Designing a nanobody against a cyanobacterial DUF4351 protein

The starting design was a nanobody (VHH) of 118 residues that sat with all three CDR loops against the C-terminal part of its target, a DUF4351 domain-containing protein from Cyanophyceae. Every structure and binding outcome here was predicted by computation, not measured. Numbering is sequential along each chain, with no antibody scheme applied.

Target sequence: MEFATSRQQRGHEEGMQQALEKKIDFLSKFSRIVGFQQGLETGLEKGFHQGLQEGLQKSKQEDIIRILEVRFETISLELRELVGNIDELEVLEILLVQAVKTPSKEKFASVANGIT

Starting design: EVQLQASGGGLVQPGGSLRLSCAASGIDFSKYIMSWYRQAPGKQREVVATIYGTDITKYQDSVEGRFTISRDMAKNTVYLQMNSLKPEDTAVYFCNARNPMNSADQYWGQGTQVTVSS

Predicted complex (target, then binder):
Amino acid sequence: MEFATSRQQRGHEEGMQQALEKKIDFLSKFSRIVGFQQGLETGLEKGFHQGLQEGLQKSKQEDIIRILEVRFETISLELRELVGNIDELEVLEILLVQAVKTPSKEKFASVANGIT
Amino acid sequence: EVQLQASGGGLVQPGGSLRLSCAASGIDFSKYIMSWYRQAPGKQREVVATIYGTDITKYQDSVEGRFTISRDMAKNTVYLQMNSLKPEDTAVYFCNARNPMNSADQYWGQGTQVTVSS
């Protein structure tokens, strides 16, 4: 009588258990990889947009100050700090135009204080 | 508690006029950029008019010449005068206050419905 022995049956069950564990482990690793990639893509997108906006803010602040210094030689620390504290790009755009057109740095400061 | 309350909406025929008001409590409008936004059904909210300080204004192209934004600093109130209204102006209108020195410091009002139909 040629039949599966207790050792053969145990070996078959252990082989199936190991195959199942490998499938579960693979699916778990795959799910973590997908989750990591989705998180990375979201973080890179947010970081790029934040960095772009902050770079534009700093560039416009520096351009405003450079224009005022070219036109009027020196500007006060208070005015420099006021411009450097403005986050809103639309206000910085308005003040960039005003820095070109203003008749004096005192008039520019008056406009900047009134708009902020 | 900060509250922005938009009012003055209603139903009006094409060519008509409405004046929206947005009154604030809990904040001092003098430190804020004030805007009106609108949202039509199925569309994204869009800026209509903005006032910076007392009298520097910017308008969406489609409303320039027809709408006027203004503010009363003493009453802590911003207005939108809407003239020559068109069916395209039908939307819920919202007021917005934002701090030019701190982008996280922003408030929205509850909307007021404007309907322009013949």
């Amino acid at each position: 009588m040629e039949f599966a022995t207790s050792r053969q049956q145990r070996g078959h069950e252990e082989g199936m258990q190991q195959a199942l564990e490998k499938k579960i482990d693979f699916l778990s690793k795959f799910s973590r990889i997908v989750g990591f990639q989705q998180g990375l893509e979201t973080g890179l997108e947010k970081g790029f947009h934040q960095g772009l906006q902050e770079g534009l803010q700093k560039s416009k602040q520096e351009d405003i100050i450079r224009i005022l210094e070219v036109r009027f030689e020196t500007i006060s620390l208070e005015l420099r700090e006021l411009v450097g504290n403005i986050d809103e790009l639309e206000v910085l755009e308005i003040l960039l135009v005003q820095a070109v057109k203003t008749p004096s740095k005192e008039k520019f400061a008056s406009v900047a204080n009134g708009i902020t | 508690e900060v509250q922005l309350q938009a009012s003055g909406g209603g139903l009006v025929q094409p060519g008509g006029s409405l004046r929206l008001s947005c009154a604030a409590s809990g904040i001092d409008f003098s430190k804020y950029i004030m805007s009106w936004y609108r949202q039509a059904p199925g569309k994204q909210r869009e800026v209509v008019a903005t006032i910076y300080g007392t009298d520097i204004t910017k308008y969406q192209d489609s409303v320039e010449g027809r709408f006027t934004i203004s503010r009363d600093m003493a009453k802590n109130t911003v207005y939108l005068q809407m003239n020559s209204l068109k069916p395209e102006d039908t939307a819920v209108y919202f007021c917005n206050a934002r701090n030019p020195m701190n982008s996280a410091d922003q408030y929205w009002g509850q909307g007021t419905q404007v309907t322009v139909s013949s």

The target offered an acidic patch (D87, E88, E90) beside a hydrophobic one (V91, I94, I115). From the binder's CDR1, I33 lay against target E88 and V91. In CDR2, Y52 hydrogen-bonded to target E90 and covered the hydrophobic patch, helped by I56. In CDR3, R98 formed salt bridges with target E88 and E90, P100 paired its backbone with that of the target loop at D87 and E88, and M101 rested on target N85, I86 and T116. Each mutant was compared with the parent sequence, meaning the best design at that point.

The first mutant combined Y52Q and P100I, replacing the ring over the hydrophobic patch and the proline on the target loop. Predicted affinity decreased, and neither replacement was kept. The nanobody adopted a different pose, with Q52 hydrogen-bonding to target N85 and the L82 backbone, and I100 touching target L82, A109 and N113. One or both original residues probably helped set its orientation.

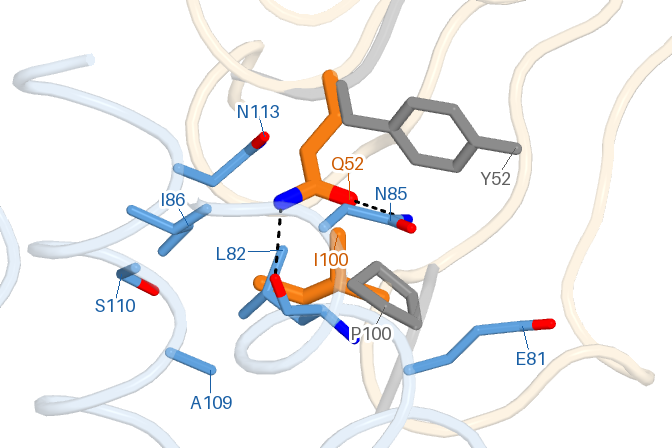
Y52Q and P100I near target L82, N85, A109 and N113, with the old binder laid onto the new pose (old side chains gray, new ones orange, target residues blue). The close-ups each come from a single predicted structure, whose polar contacts are dashed; the text counts only contacts that most of the models share.

Next came K31R and R98K. Binder K31 had no lasting contact, whereas R98 paired with target E88 and E90. The modelled interface improved, and this became the parent sequence. R31 hydrogen-bonded to the backbone of target N113 and T116 and leaned on T116, while K98 kept the bridge to E88 alone. Arginine's branched tip suits backbone carbonyls, but either replacement could have supplied the gain.

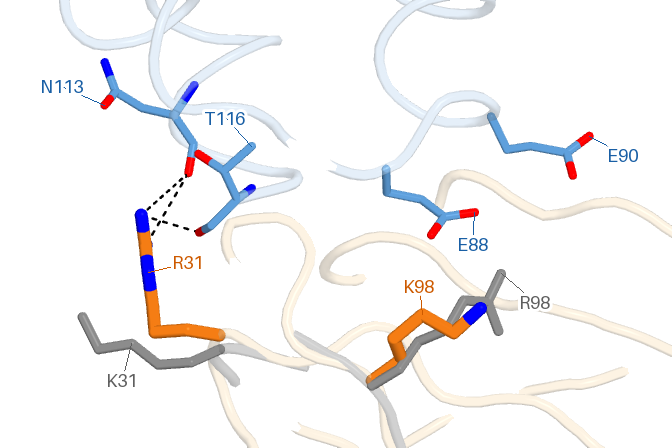
K31R and R98K with target E88, E90, N113 and T116.

I33N put a polar amide where isoleucine had touched target E88 and V91. Predicted affinity was essentially unchanged, so the parent sequence stayed. N33 made a hydrogen bond to the backbone of target I115, while binder R31 lost its hold on target T116. The gain and loss may have cancelled.

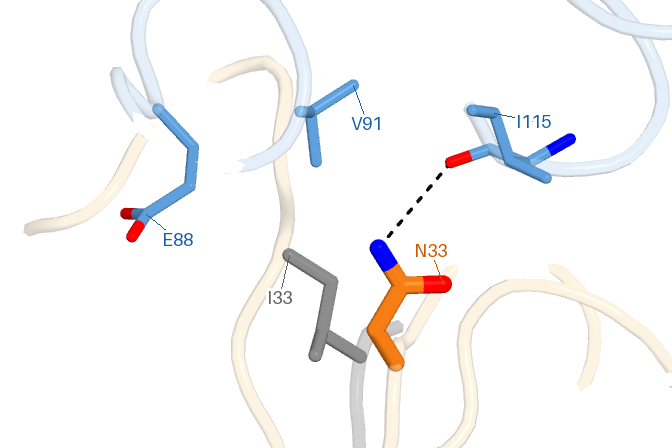
I33N beside target E88, V91 and I115.

R31D and G53N replaced the arginine bonded to target N113 and T116 and a glycine that grazed target G114 and I115. This mutant came out far behind in the prediction and was dropped. It had no reliable placement on the target. Aspartate cannot donate hydrogen bonds as arginine does, and a side chain at position 53 may have crowded the end of the target helix.

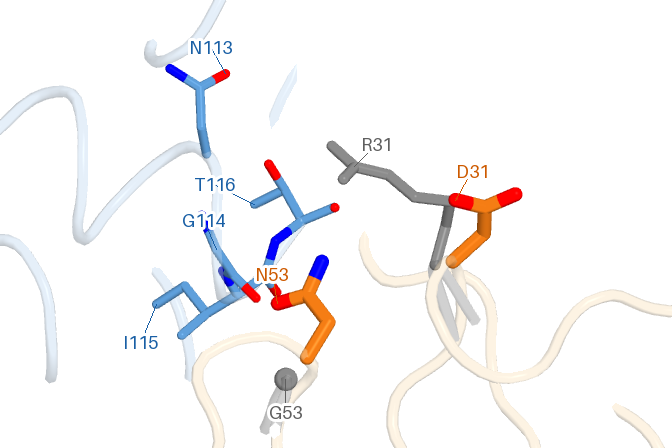
R31D and G53N laid onto the earlier pose, near target N113, G114, I115 and T116.

I56L reshaped a side chain touching target I115, and its companion M101S shortened the one lying across target N85, I86 and T116. The result was a much poorer predicted binder, also set aside. The model could not settle on a pose. Losing methionine's long nonpolar surface seems the likelier cause, although the leucine was never tested separately.

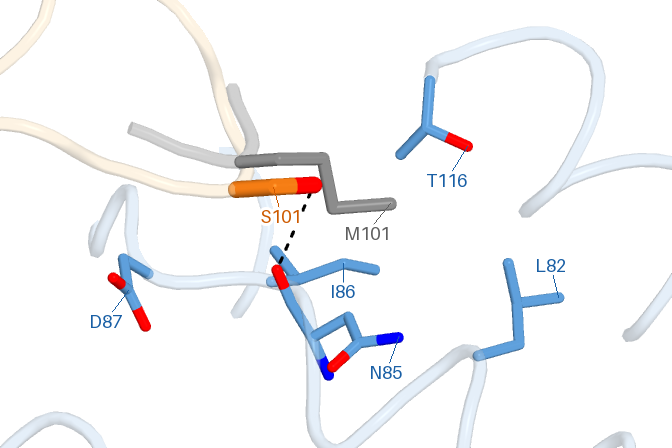
M101S with target N85, I86 and T116.

M101Q changed only that methionine on target N85, I86 and T116, keeping a similar length. Predicted affinity decreased, and methionine was retained. Q101 touched only N85. Reach alone was apparently insufficient, with a thioether suiting the nonpolar parts of I86 and T116 better than an amide did.

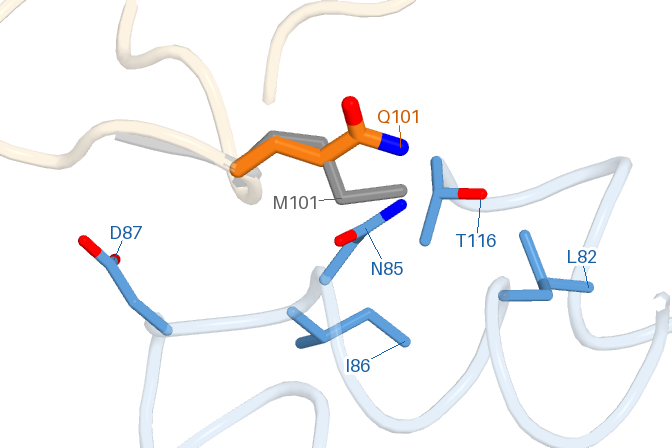
M101Q against target N85, I86 and T116.

In CDR2, Y52T was paired with K58M. The tyrosine spanned target E90, V91, I94 and I115, and in the parent sequence the lysine formed a salt bridge with E90. By the model, this mutant was far less likely to bind, and it was discarded. No dependable complex emerged. Threonine probably covered too little of the hydrophobic patch and methionine had no charge to offer, but their effects could not be separated.

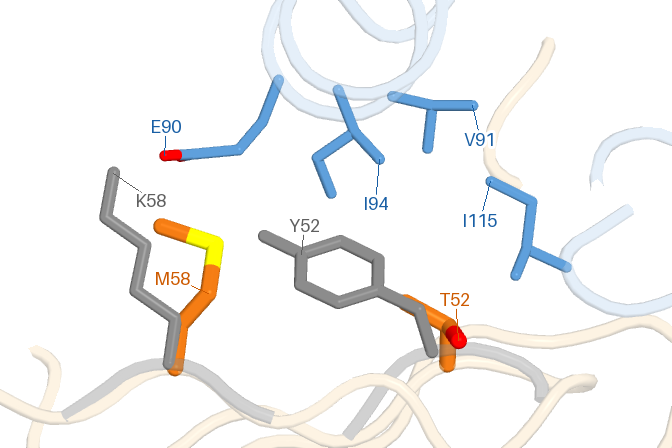
Y52T and K58M laid onto the earlier pose, with target E90, V91, I94 and I115.

K98L and S103R moved a positive charge along CDR3. K98 had bridged to target E88, and S103 had bonded through its backbone to target D87. The modelled interface deteriorated, so the parent sequence stood. L98 rested against E88, and R103 kept the backbone bond, touched D87 and E88, and formed a salt bridge with D87. Binder R31 meanwhile let go of target T116. The new bridge apparently did not make up for the changes around it.

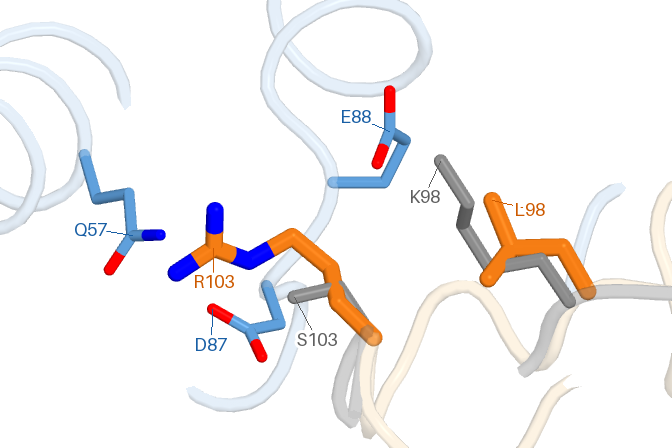
K98L and S103R near target D87 and E88.

P100Y was then combined with M101Q, altering the proline paired with target D87 and E88 and the methionine over N85, I86 and T116. Predicted affinity decreased sharply, and neither was carried forward. The pose became uncertain. Since M101Q alone had cost less, the tyrosine probably added damage, through its bulk or the loss of proline's rigidity.

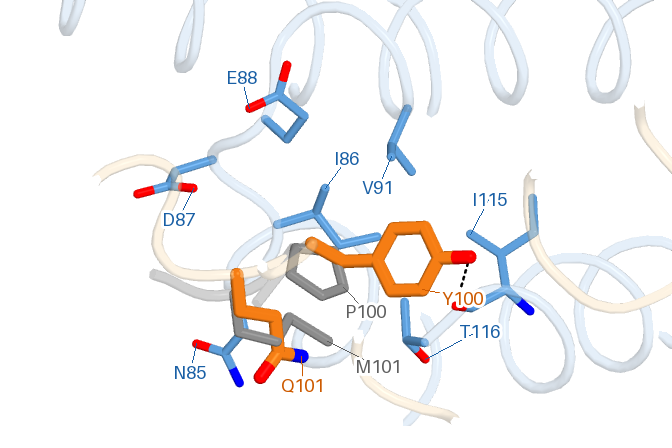
P100Y and M101Q among target N85, I86, D87, E88 and T116.

R31G removed the side chain reaching target N113 and T116, while G53V added a branched one close to target G114 and I115. This was a far poorer predicted binder and went no further. With no trustworthy pose to inspect, crowding by valine and a looser CDR1 lacking its positive side chain both remained possible explanations.

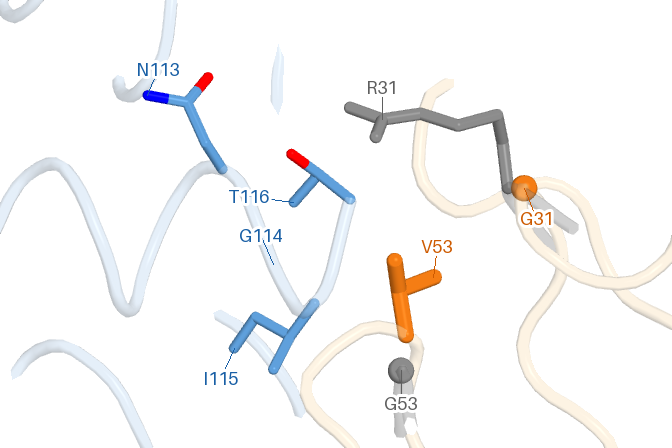
R31G and G53V laid onto the earlier pose, beside target N113, G114, I115 and T116.

P100I and S103Q changed two residues whose backbones bonded to target D87, with the proline also meeting E88 and T116. The mutant fell far behind in the prediction and was rejected. The model could not place it reliably. Backbone bonds depend on loop shape, which proline may have been maintaining, though the glutamine could also have interfered.

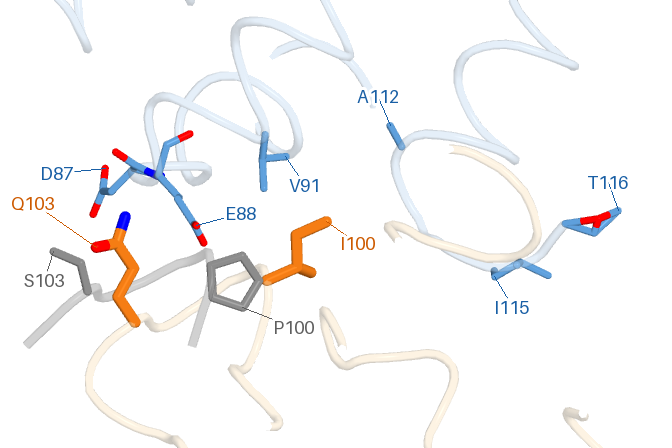
P100I and S103Q with target D87, E88, V91 and T116.

S103T added a methyl group to the serine whose backbone bonded to target D87. Predicted affinity increased, and the replacement entered the parent sequence. T103 preserved that bond, gained a side-chain hydrogen bond to D87, and nestled against target D87 and E88. The branch probably helped orient the hydroxyl while adding a little contact surface.

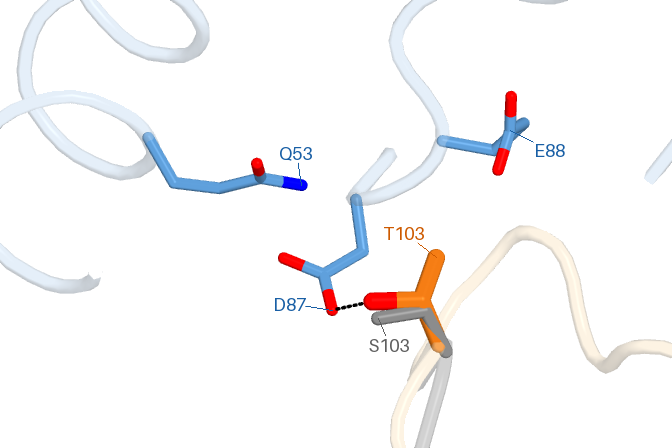
S103T next to target D87 and E88.

R31L and N102A made two polar positions nonpolar. R31 now bonded to and lay against target T116, while N102 only brushed target D87. The model rated this mutant much less likely to bind, and it was not kept. No convincing pose was found. Leucine may have suited position 31 poorly, or N102 may have supported CDR3 in a way its slight target contact did not reveal.

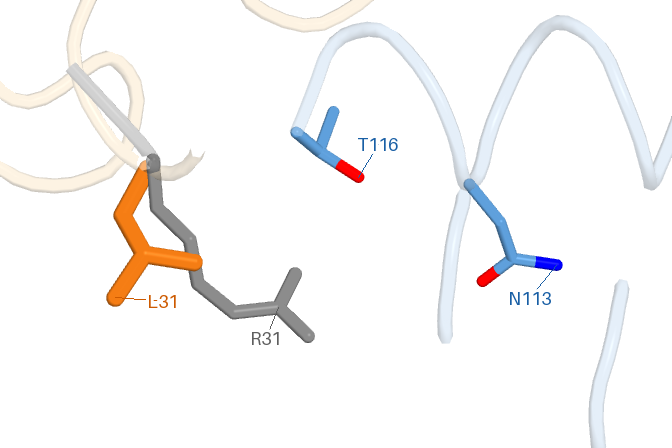
R31L laid onto the earlier pose, near target N113 and T116.

K98Y and T103V replaced the lysine bridging to target E88 and the threonine bonded to target D87. Predicted affinity decreased greatly, leaving the parent sequence in place. The binding geometry was unresolved. Valine resembles threonine without its hydroxyl, and tyrosine is uncharged, so together they probably left the acidic loop short of suitable partners.

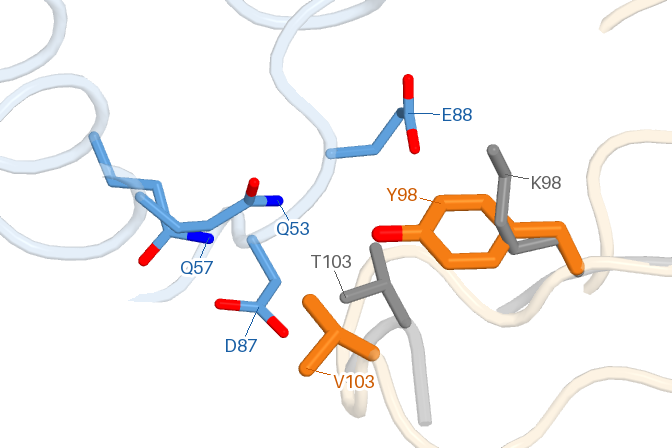
K98Y and T103V laid onto the earlier pose, with target D87 and E88.

R31K and I33N restored the original lysine in place of the arginine on target T116 and revisited the isoleucine on target E88 and V91. This mutant came out ahead in the prediction and became the parent sequence. K31 made no persistent contact, and N33 bonded to the backbone of target I115. Elsewhere, binder P100 gained contact with target V91, and binder K98 lost its bridge to E88. I33N had been neutral earlier, so its value may have depended on K31 or T103, or the lysine itself may have helped. The contacts alone did not settle this.

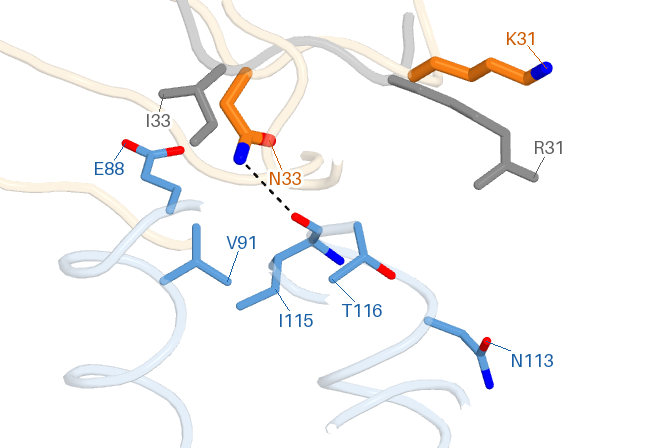
R31K and I33N with target E88, V91, I115 and T116.

M101H and T103N altered the methionine on target N85, I86 and T116 and the threonine on target D87 and E88. The modelled interface deteriorated severely, and both were discarded. H101 bonded to the N85 backbone and touched T116 but lost I86. N103 kept its backbone bond and contact with D87, but lost the side-chain bond and the contact with E88. Binder P100 also slipped off target V91. The new hydrogen bond seemingly could not offset the looser fit.

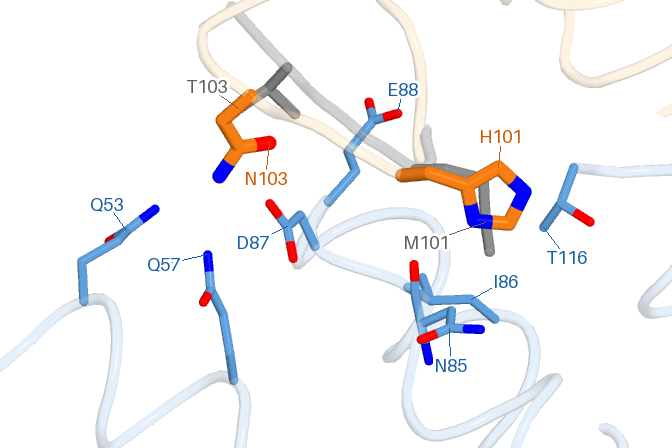
M101H and T103N among target N85, I86, D87, E88 and T116.

K58N and P100S replaced the lysine paired with target E90 and the proline that bonded to the target loop and touched V91 and T116. This was a much poorer predicted binder, and the parent sequence was retained. No pose was well supported. The missing charge, a more flexible CDR3, or both could have been responsible.

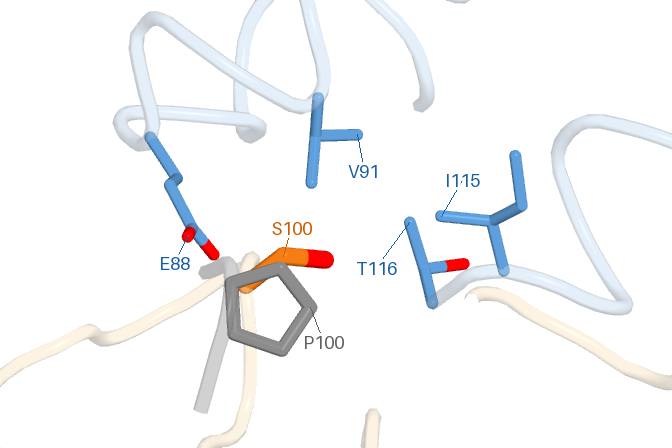
P100S near target E88, V91, I115 and T116.

The best design overall was therefore the one produced by R31K and I33N. It differed from the start by I33N, R98K and S103T, and was a far better predicted binder with a confidently modelled interface.

Final design: EVQLQASGGGLVQPGGSLRLSCAASGIDFSKYNMSWYRQAPGKQREVVATIYGTDITKYQDSVEGRFTISRDMAKNTVYLQMNSLKPEDTAVYFCNAKNPMNTADQYWGQGTQVTVSS

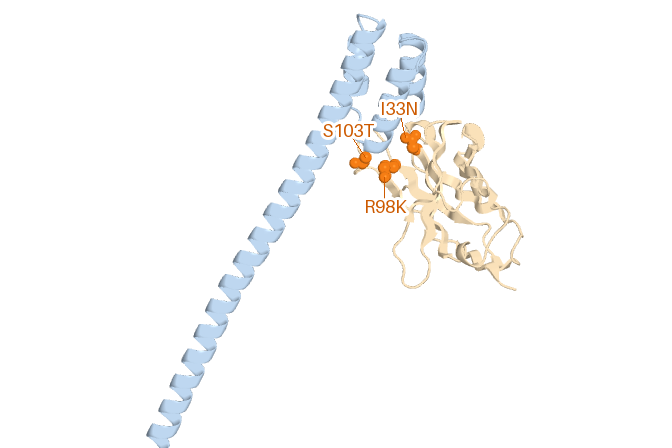
The whole final complex, with the target pale blue, the binder pale orange and side chains that differ from the start as orange spheres.

The predictions favored a binder whose CDR3 fitted closely along the target loop: proline at 100 for backbone pairing with target D87 and E88, methionine at 101 to span target N85, I86 and T116, and threonine at 103 to offer D87 a hydroxyl. Single replacements supported the choices at 101 and 103 most directly. In CDR2, they favored aromatic Y52 over the hydrophobic patch and positive K58 beside target E90, while in CDR1 the amide of N33 met the backbone of target I115.

Basic residues were preferred at binder positions 31 and 98, even without lasting contacts. The changes to avoid, judged mostly from paired replacements, were a side chain at G53, a smaller residue at Y52, loss of charge at K58, any departure from P100, polar substitutes for M101, and larger or purely nonpolar residues at 103.